# Substitutions in an antibody Fv against a DUF2171 domain protein

The target was a DUF2171 domain-containing protein from Gemmatimonadota.

Target sequence: MSHVFHPGHHALHGITVVLETHGAETFVGRFDSEDTEGVHMLDVGVHDGGAAVSKEEYIRRSAKFGIRADRKHLVVPKDAVARITPLGELGG

Starting Fv, with heavy and light chains each numbered sequentially: VH: QVQLVESGGGLIQPGGSLRLSCAASGFNFSDSRLSWVRQAPGKGLEWVSVIYADGNTYYADSVKGRFTISRDNSKNTLYLQMNSLRAEDTAVYYCARLLLFLVEDPYWGQGTLVTVSS VL: QSALTQPPSASGSPGQSVTISCTGTSSDVRYMFGVSWYQQHPGKAPKLMIYEVSKRASGVPDRFSGSKSGNTASLTVSGLQAEDEADYYCSSYDLLNSQFVFGGGTKLTVL

Predicted structure:
């Protein structure tokens, strides 16, 4: 079962998560923290509509083979976050 | 090398229609997010529309309902169908590959001029 | 009105430094995500100078630098040269609407 987003929730610290936005982007990386600037993620890979594979396939490959990080650090504004789910819950 | 070449601009009367084309080469067109950006004479850049590889499209409010972005992956060509043209649509129209995270350089075409005038 | 506010003009003498600001002032662009800077000479297409706030595009000299503090990004051009006279645009990405947003532009004059 995927987790519903909970602002200020620290249980995810150090956990690799799938962050789905309200827009086209999905970020997969390590949850670091949440503050007034947003959700801080580390070692982040990105999926969007420019990718050849579906979102679901991208997530499955990330769970199986690891993340090819496109960014070391990323801050996602809170109002852009639709859902945050631990990667292990999605890839088995 | 990456190339984006716009065509189809010209002089048209208000209420008319034009179709712009952008011929692309040197990158994986079918996987790319592609945009139209315009610049009215003496003015700044204004984003117009984007089409994603999965076919989803988004438009600026100023053109919604009048302009349609599309792509033909077999021809590596991006299109902008412009209907119900108005004087304020007068601009140089650029085709652009804009990337959120630069794993490759972004590219802009040279632009094509659309003039909407009586 | 642009969601990204830039001063309409800036100026400096050869050899000096000039800083151009870009401020996100609406809820749609509040956090200045993915800031880029473009240079545009008259009659030319925009050229990418800076991406991801502070990274220089290929072939851009190190006298161009970018930074961000809060909702304001800055482009600094040091060692100003005549060819730097151009229009400069910031852009940011609106994650909510999945689109790039441009600032209104700054005309840089080299005195």
């Amino acid at each position: 079962m995927s987790h519903v987003f909970h602002p200020g929730h620290h249980a995810l610290h150090g956990i690799t998560v799938v962050l789905e936005t309200h827009g086209a982007e999905t970020f997969v990386g390590r949850f670091d923290s949440e503050d007034t600037e947003g959700v801080h993620m580390l070692d982040v890979g990105v999926h969007d509509g420019g990718a050849a594979v579906s979102k679901e396939e991208y997530i499955r490959r990330s769970a199986k083979f690891g993340i090819r990080a496109d960014r070391k650090h990323l801050v996602v504004p809170k109002d852009a976050v639709a859902r945050i789910t631990p990667l292990g819950e999605l890839g088995g | 090398q990456v190339q984006l070449v716009e065509s189809g601009g010209g002089l048209i009367q208000p209420g008319g229609s034009l179709r712009l084309s952008c011929a692309a080469s040197g990158f994986n067109f079918s996987d790319s997010r592609l945009s139209w950006v315009r610049q009215a004479p003496g003015k700044g850049l204004e984003w117009v529309s984007v089409i994603y590889a999965d076919g989803n499209t988004y438009y600026a409010d100023s053109v919604k309902g009048r302009f349609t972005i599309s792509r033909d992956n077999s021809k590596n060509t991006l299109y902008l169908q412009m209907n119900s043209l108005r004087a304020e649509d007068t601009a140089v129209y650029y085709c652009a590959r804009l990337l959120l995270f630069l794993v490759e350089d972004p590219y802009w075409g040279q632009g094509t001029l659309v003039t909407v005038s009586s | 009105q642009s969601a990204l506010t830039q001063p309409p003009s800036a100026s400096g003498s050869p050899g000096q430094s000039v800083t151009i600001s870009c401020t996100g002032t609406s809820s749609d662009v509040r956090y200045m995500f993915g800031v880029s800077w473009y240079q545009q000479h008259p009659g030319k297409a925009p050229k990418l100078m800076i991406y991801e706030v502070s990274k220089r595009a290929s072939g851009v000299p190190d006298r161009f630098s970018g930074s961000k503090s809060g909702n304001t990004a800055s482009l600094t051009v040091s060692g100003l040269q005549a060819e730097d006279e151009a229009d400069y645009y910031c852009s940011s990405y609106d994650l909510l609407n999945s689109q790039f947003v441009f600032g209104g532009g700054t005309k840089l004059t080299v005195l």

Every structure and binding effect described here came from a model's assessment of the predicted interface, and none was measured.

## Light E52W

The first mutant put tryptophan in place of light Glu52, which lay against target Arg71 and formed a salt bridge with it. The result was a large predicted loss. The model could not place the mutant reliably, so its contacts were unknown. Exchanging a complementary charge for a bulky neutral ring was the likely cause, and the starting Fv remained the working design.

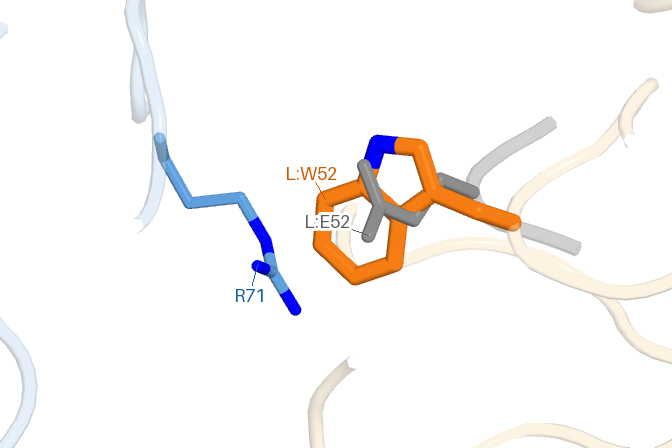
Light E52W beside target Arg71, with the old side chain in gray, the new one in orange and the target in blue. Dashes in these pictures mark polar contacts in a single prediction; some don't hold up in repeat predictions, and the text doesn't count them.

## Heavy Y52L, N56R and F101M with light L96A

Before these substitutions, heavy Tyr52 rested on target Ala24 and Gly49, and heavy Asn56 had no consistent partner. Heavy Phe101 met target Phe27, Val46, Arg71 and Leu74, while light Leu96 touched target His22. The combination came out far ahead in the prediction and became the working design.

Heavy Leu52 kept the tyrosine's partners, and heavy Arg56 hydrogen-bonded to the backbone of target Ala24. Heavy Met101 lay against target Val46, Asp70 and Arg71, and light Ala96 grazed target Asp79 and Ala80. Nearby, heavy Tyr58 gained contact with target Gly23, and heavy Leu100 with target Asp48. The arginine's reach and the methionine's flexibility may both have helped, but no single substitution could be credited.

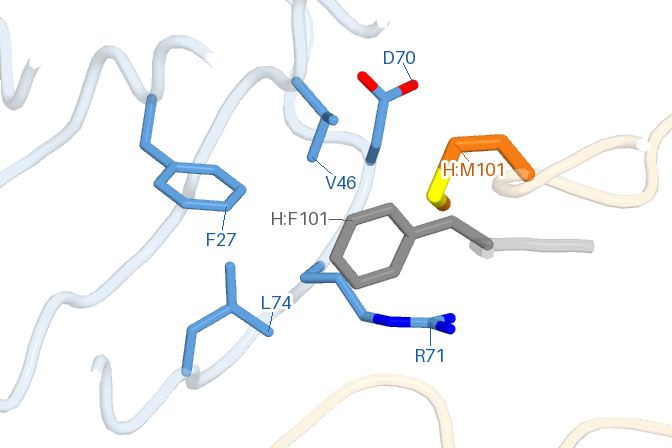
Heavy F101M with target Phe27, Val46, Asp70, Arg71 and Leu74.

## Heavy D54N

Heavy Asp54, in CDR-H2, only brushed target Gly49. Its replacement by the neutral amide ranked worse and was dropped.

Asn54 did hydrogen-bond to the Gly49 backbone, and a few contacts appeared elsewhere. However, heavy Ala53 lost its backbone hydrogen bond to that glycine, heavy Leu52 left target Ala24, and heavy Tyr58 left target Gly23. The new bond seemingly came at the expense of the loop's overall fit.

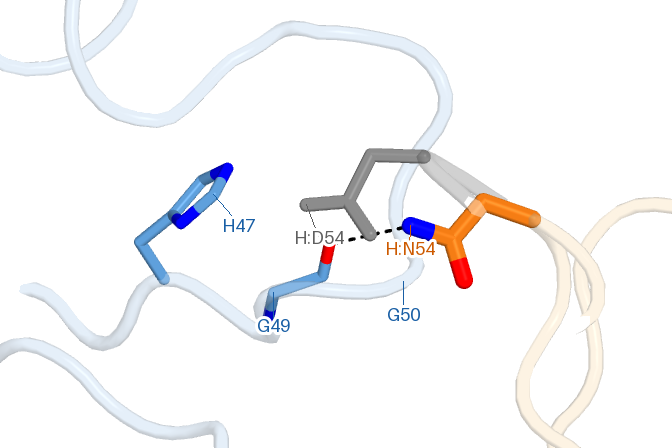
Heavy D54N near target His47, Gly49 and Gly50.

## Heavy D31S, L52Y and Y58N with light M32L

Heavy Asp31 shared a backbone hydrogen bond with target Ala51 and touched target Ala52, while heavy Leu52 covered target Ala24 and Gly49. Heavy Tyr58 lay along target Gly23 and Ala24, hydrogen-bonding to their backbone, and light Met32 met target Leu74. Changing all four gave a predicted loss, and none was kept.

Light Leu32 still reached Leu74, but heavy Ser31 only skimmed the target, heavy Tyr52 held just Ala24, and heavy Asn58 found no lasting partner. The backbone bond from heavy Ala53 to target Gly49 also went. A looser hold on the target's loops was a plausible cause, though it could not be assigned to one substitution.

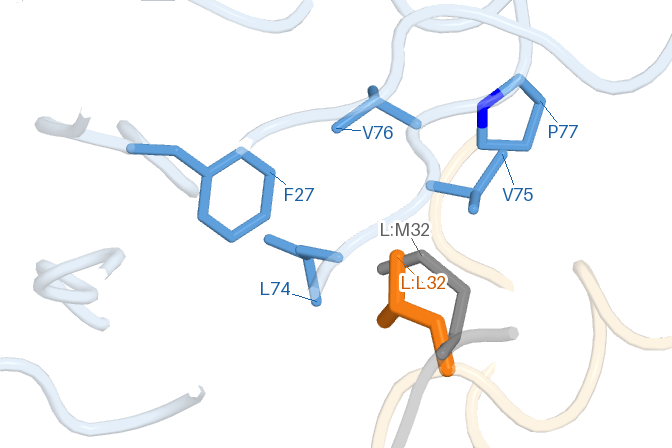
Light M32L with target Phe27, Leu74, Val75, Val76 and Pro77.

## Heavy L100H

Heavy Leu100, in CDR-H3, sat against two acidic target residues, Glu25 and Asp48. Histidine here was predicted to be advantageous and joined the working design.

His100 kept both contacts and added hydrogen bonds to both residues. Its neighbors heavy Met101 and Leu102 gained target Phe27 and Asp70, respectively, although heavy Leu52 and Ala53 lost contacts. The imidazole probably suited this spot because it filled a similar space while offering the carboxylates a hydrogen-bond donor, which leucine could not.

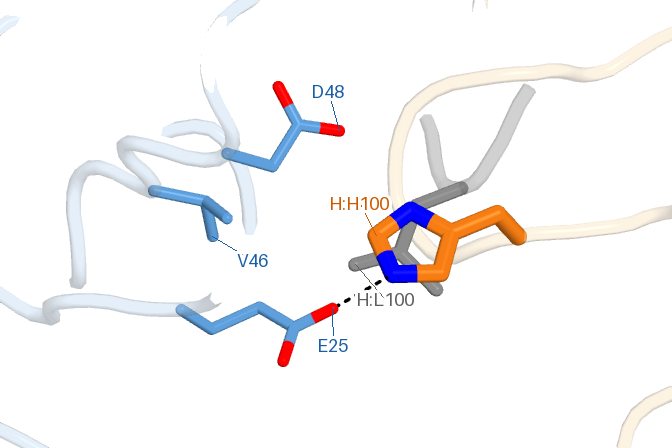
Heavy L100H among target Glu25, Val46 and Asp48.

## Heavy L99A

The preceding residue, heavy Leu99, made no persistent contact with the target. Trimmed to alanine, it gave a mutant that ranked better, and the substitution was carried forward.

Ala99 did not engage the target either, and the only addition was a contact between light Phe33 and target Leu74. The smaller side chain may have let CDR-H3 settle differently, but the contacts did not really explain the predicted gain.

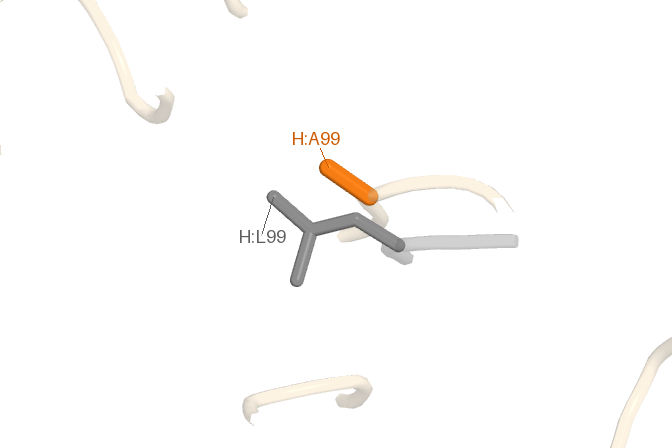
Heavy L99A, with no target residue close enough to be drawn.

## Heavy Y58L

In the working design, heavy Tyr58 leaned on target Ala24. With leucine there, the Fv was less likely to bind, by the model, so tyrosine stayed.

Leu58 made no stable contact. Heavy Arg33 also traded its salt bridge with target Asp48 for a hydrogen bond to that residue's backbone, and heavy Asp54 lost contact with target Gly49. Like asparagine earlier, leucine was probably too short to reach the loop that the tyrosine ring touched.

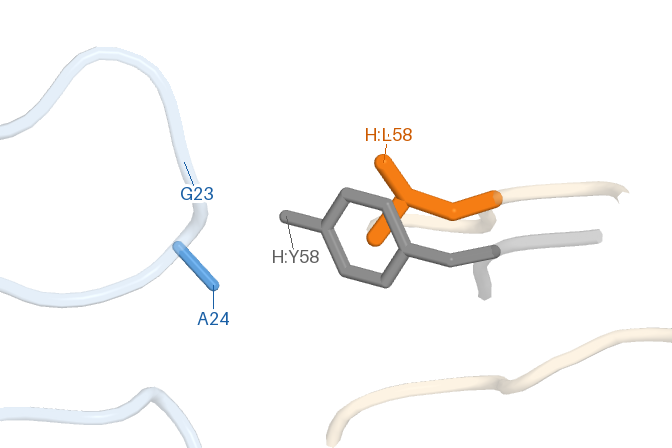
Heavy Y58L next to target Gly23 and Ala24.

## Heavy H100D

This mutant put aspartate in place of heavy His100, which lay against target Glu25 and hydrogen-bonded to it. It fell far behind in the prediction and was discarded.

Asp100 had no steady partner, most likely because target Glu25 and Asp48 repelled another carboxylate. The series made chemical sense: a hydrogen-bond donor ranked best, neutral leucine lower and an acid much lower.

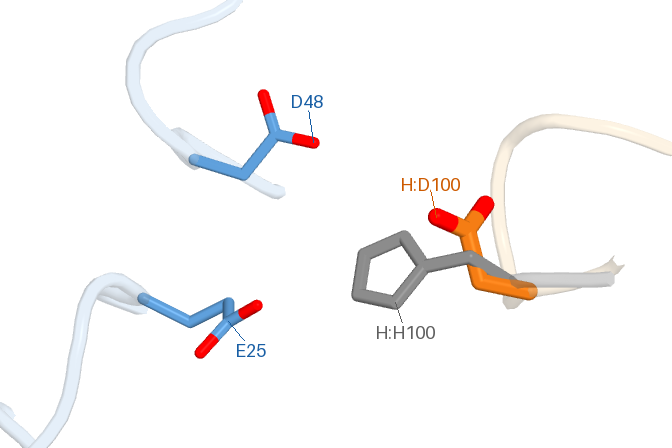
Heavy H100D with target Glu25 and Asp48.

## Heavy R33Y

Heavy Arg33, in CDR-H1, formed salt bridges with the same target pair, Glu25 and Asp48. Tyrosine was predicted to be severely damaging, and arginine was retained.

Tyr33 was well engaged, hydrogen-bonding to target Glu25 and the Gly49 backbone and lying along target Asp48, Gly49 and Gly50. Heavy Leu52 and Ala53 regained Gly49, while heavy Tyr58 lost target Ala24. These neutral contacts apparently could not replace a positive charge between two carboxylates.

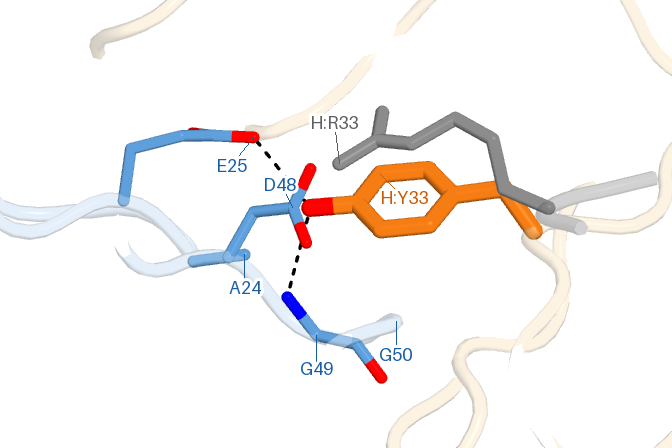
Heavy R33Y with target Ala24, Glu25, Asp48, Gly49 and Gly50.

## Heavy L102A

Heavy Leu102 rested against target Val46 and Asp70. Shortening it to alanine ranked worse, leaving the working design unchanged.

Ala102 made only glancing contact with target Asp48. The salt bridge from heavy Arg33 to Asp48 disappeared, as did the contact between heavy Asp54 and target Gly49. Leucine's bulk probably both covered Val46 and helped keep neighboring interactions aligned.

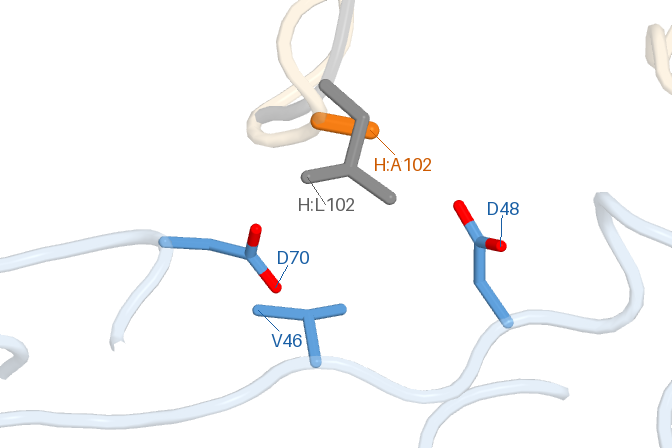
Heavy L102A near target Val46, Asp48 and Asp70.

## Light S27T

Light Ser27, in CDR-L1, was only just in touch with target Asp79. Threonine was predicted to be tolerated, but offered no advantage and was not adopted.

Thr27 made no regular contact. Heavy Asp54 lost its backbone bond to target Gly49, and heavy His100 lay less closely against target Glu25, without evident cost. The position was presumably too peripheral for an extra methyl group to matter.

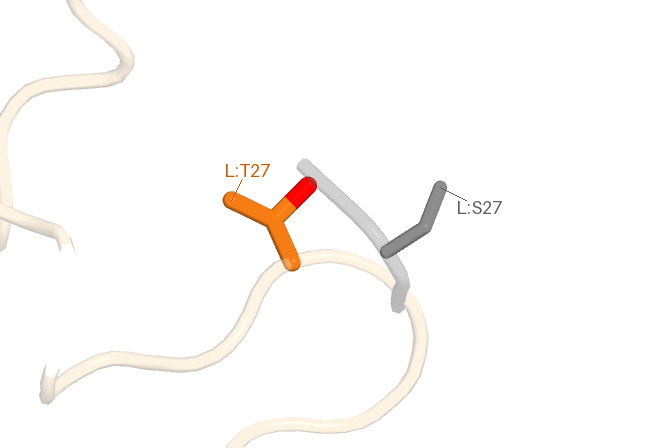
Light S27T, with the old binder laid onto the new pose and no target residue near enough to be drawn.

## Heavy A53S

Heavy Ala53 skimmed target Gly49 and Gly50. The serine mutant came out about level in the prediction, and alanine remained.

Ser53 touched the same glycines just as lightly, and the backbone bond from heavy Asp54 to Gly49 was again absent. The hydroxyl seemed neither to find a partner nor to get in the way.

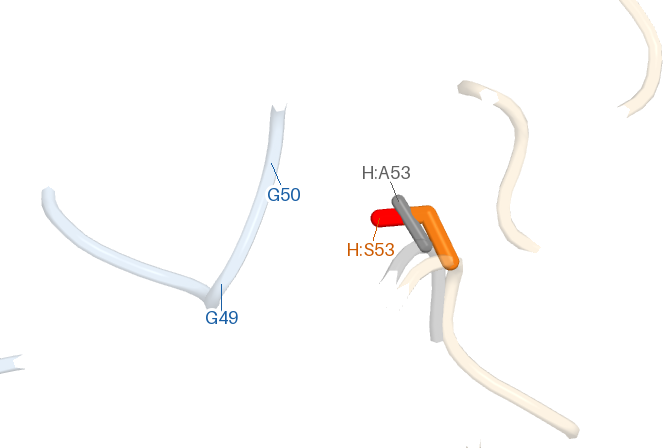
Heavy A53S beside target Gly49 and Gly50.

## Heavy M101S

Heavy Met101 lay across the target's strand residues Glu25, Phe27 and Val46. Serine brought a large predicted loss and was rejected.

Ser101 hydrogen-bonded to target Arg71 but gave up the methionine's contacts. Heavy His100 also lay less closely against Glu25, while light Met32 reached Phe27. Both phenylalanine and methionine had covered this largely nonpolar patch, suggesting that it needed a large hydrophobic side chain.

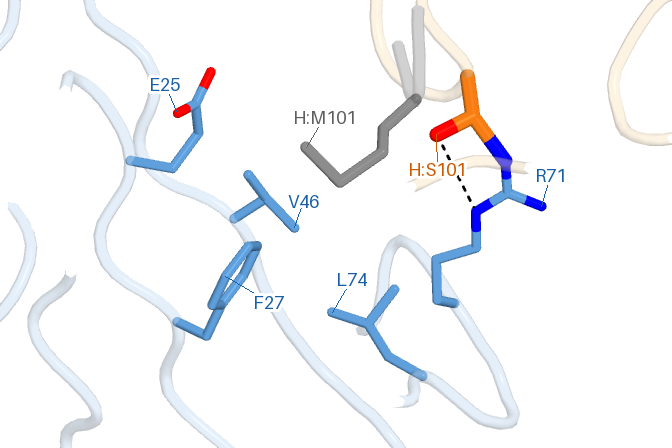
Heavy M101S with target Glu25, Phe27, Val46, Arg71 and Leu74.

## Light Y93Q

Light Tyr93, in CDR-L3, both hydrogen-bonded to target Glu25 and lay against it. The glutamine mutant ranked far worse and was set aside.

Gln93 preserved the hydrogen bond but not the close packing. Light Leu95 gained a backbone bond to target Gly23, and heavy Asp54 lost contact with target Gly49. The ring itself therefore appeared to matter, perhaps by enclosing Glu25 and holding the donor rigidly in place.

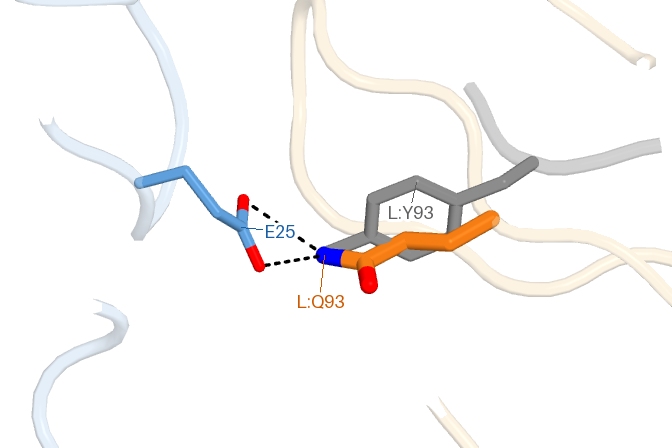
Light Y93Q against target Glu25.

## Heavy R33A and L102A with light F33Y and E52R

Heavy Arg33 bridged target Glu25 and Asp48, and heavy Leu102 touched target Val46 and Asp70. Light Phe33 met target Leu74, and light Glu52 paired with target Arg71. With all four replaced, the Fv was much less likely to bind, by the model, and the mutant was not kept.

No trustworthy binding arrangement emerged. Removing the salt bridges and setting an arginine opposite Arg71 were plausible causes, and L102A had already ranked worse alone. Nothing could be concluded about F33Y by itself.

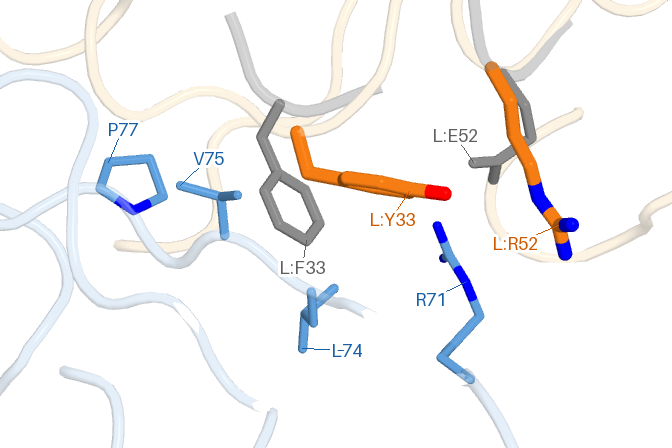
Light F33Y and E52R, laid onto the earlier design's pose, with target Arg71, Leu74, Val75 and Pro77.

## The resulting design

The best design carried heavy Y52L, N56R, L99A, L100H and F101M with light L96A. It ranked far better than the starting Fv, and its interface was predicted with confidence.

Final sequence: VH: QVQLVESGGGLIQPGGSLRLSCAASGFNFSDSRLSWVRQAPGKGLEWVSVILADGRTYYADSVKGRFTISRDNSKNTLYLQMNSLRAEDTAVYYCARLAHMLVEDPYWGQGTLVTVSS VL: QSALTQPPSASGSPGQSVTISCTGTSSDVRYMFGVSWYQQHPGKAPKLMIYEVSKRASGVPDRFSGSKSGNTASLTVSGLQAEDEADYYCSSYDLANSQFVFGGGTKLTVL

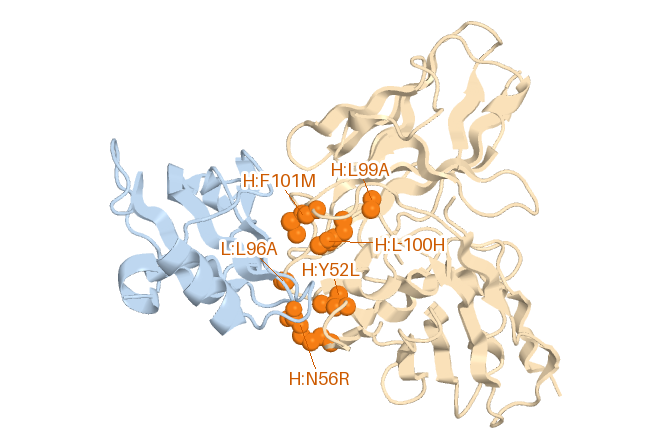
The whole final complex, with the target in pale blue, the binder in pale orange and side chains that differ from the start as orange spheres.

## What the predictions favored at this target

The predictions favored a binder that surrounded the target's acidic Glu25 and Asp48 with positive charge and hydrogen-bond donors: arginine at heavy 33, histidine at heavy 100 and tyrosine at light 93. The adjoining target Phe27 and Val46 called for hydrophobic bulk, supplied by heavy Met101 and Leu102, while target Arg71 was best met by glutamate at light 52.

Along the target's loops, the preferred design had long side chains at heavy 56 and 58 reaching Ala24, although Arg56 was never tested alone. Aspartate was favored over asparagine at heavy 54, and alanine over leucine at heavy 99. Conservative changes at heavy 53 and light 27 made little predicted difference.

The changes to avoid, by the model, were placing an acid beside the target's acidic pair, removing charged partners, and shrinking the side chains that covered its surface. A new or preserved hydrogen bond did not make up for lost charge pairing or packing.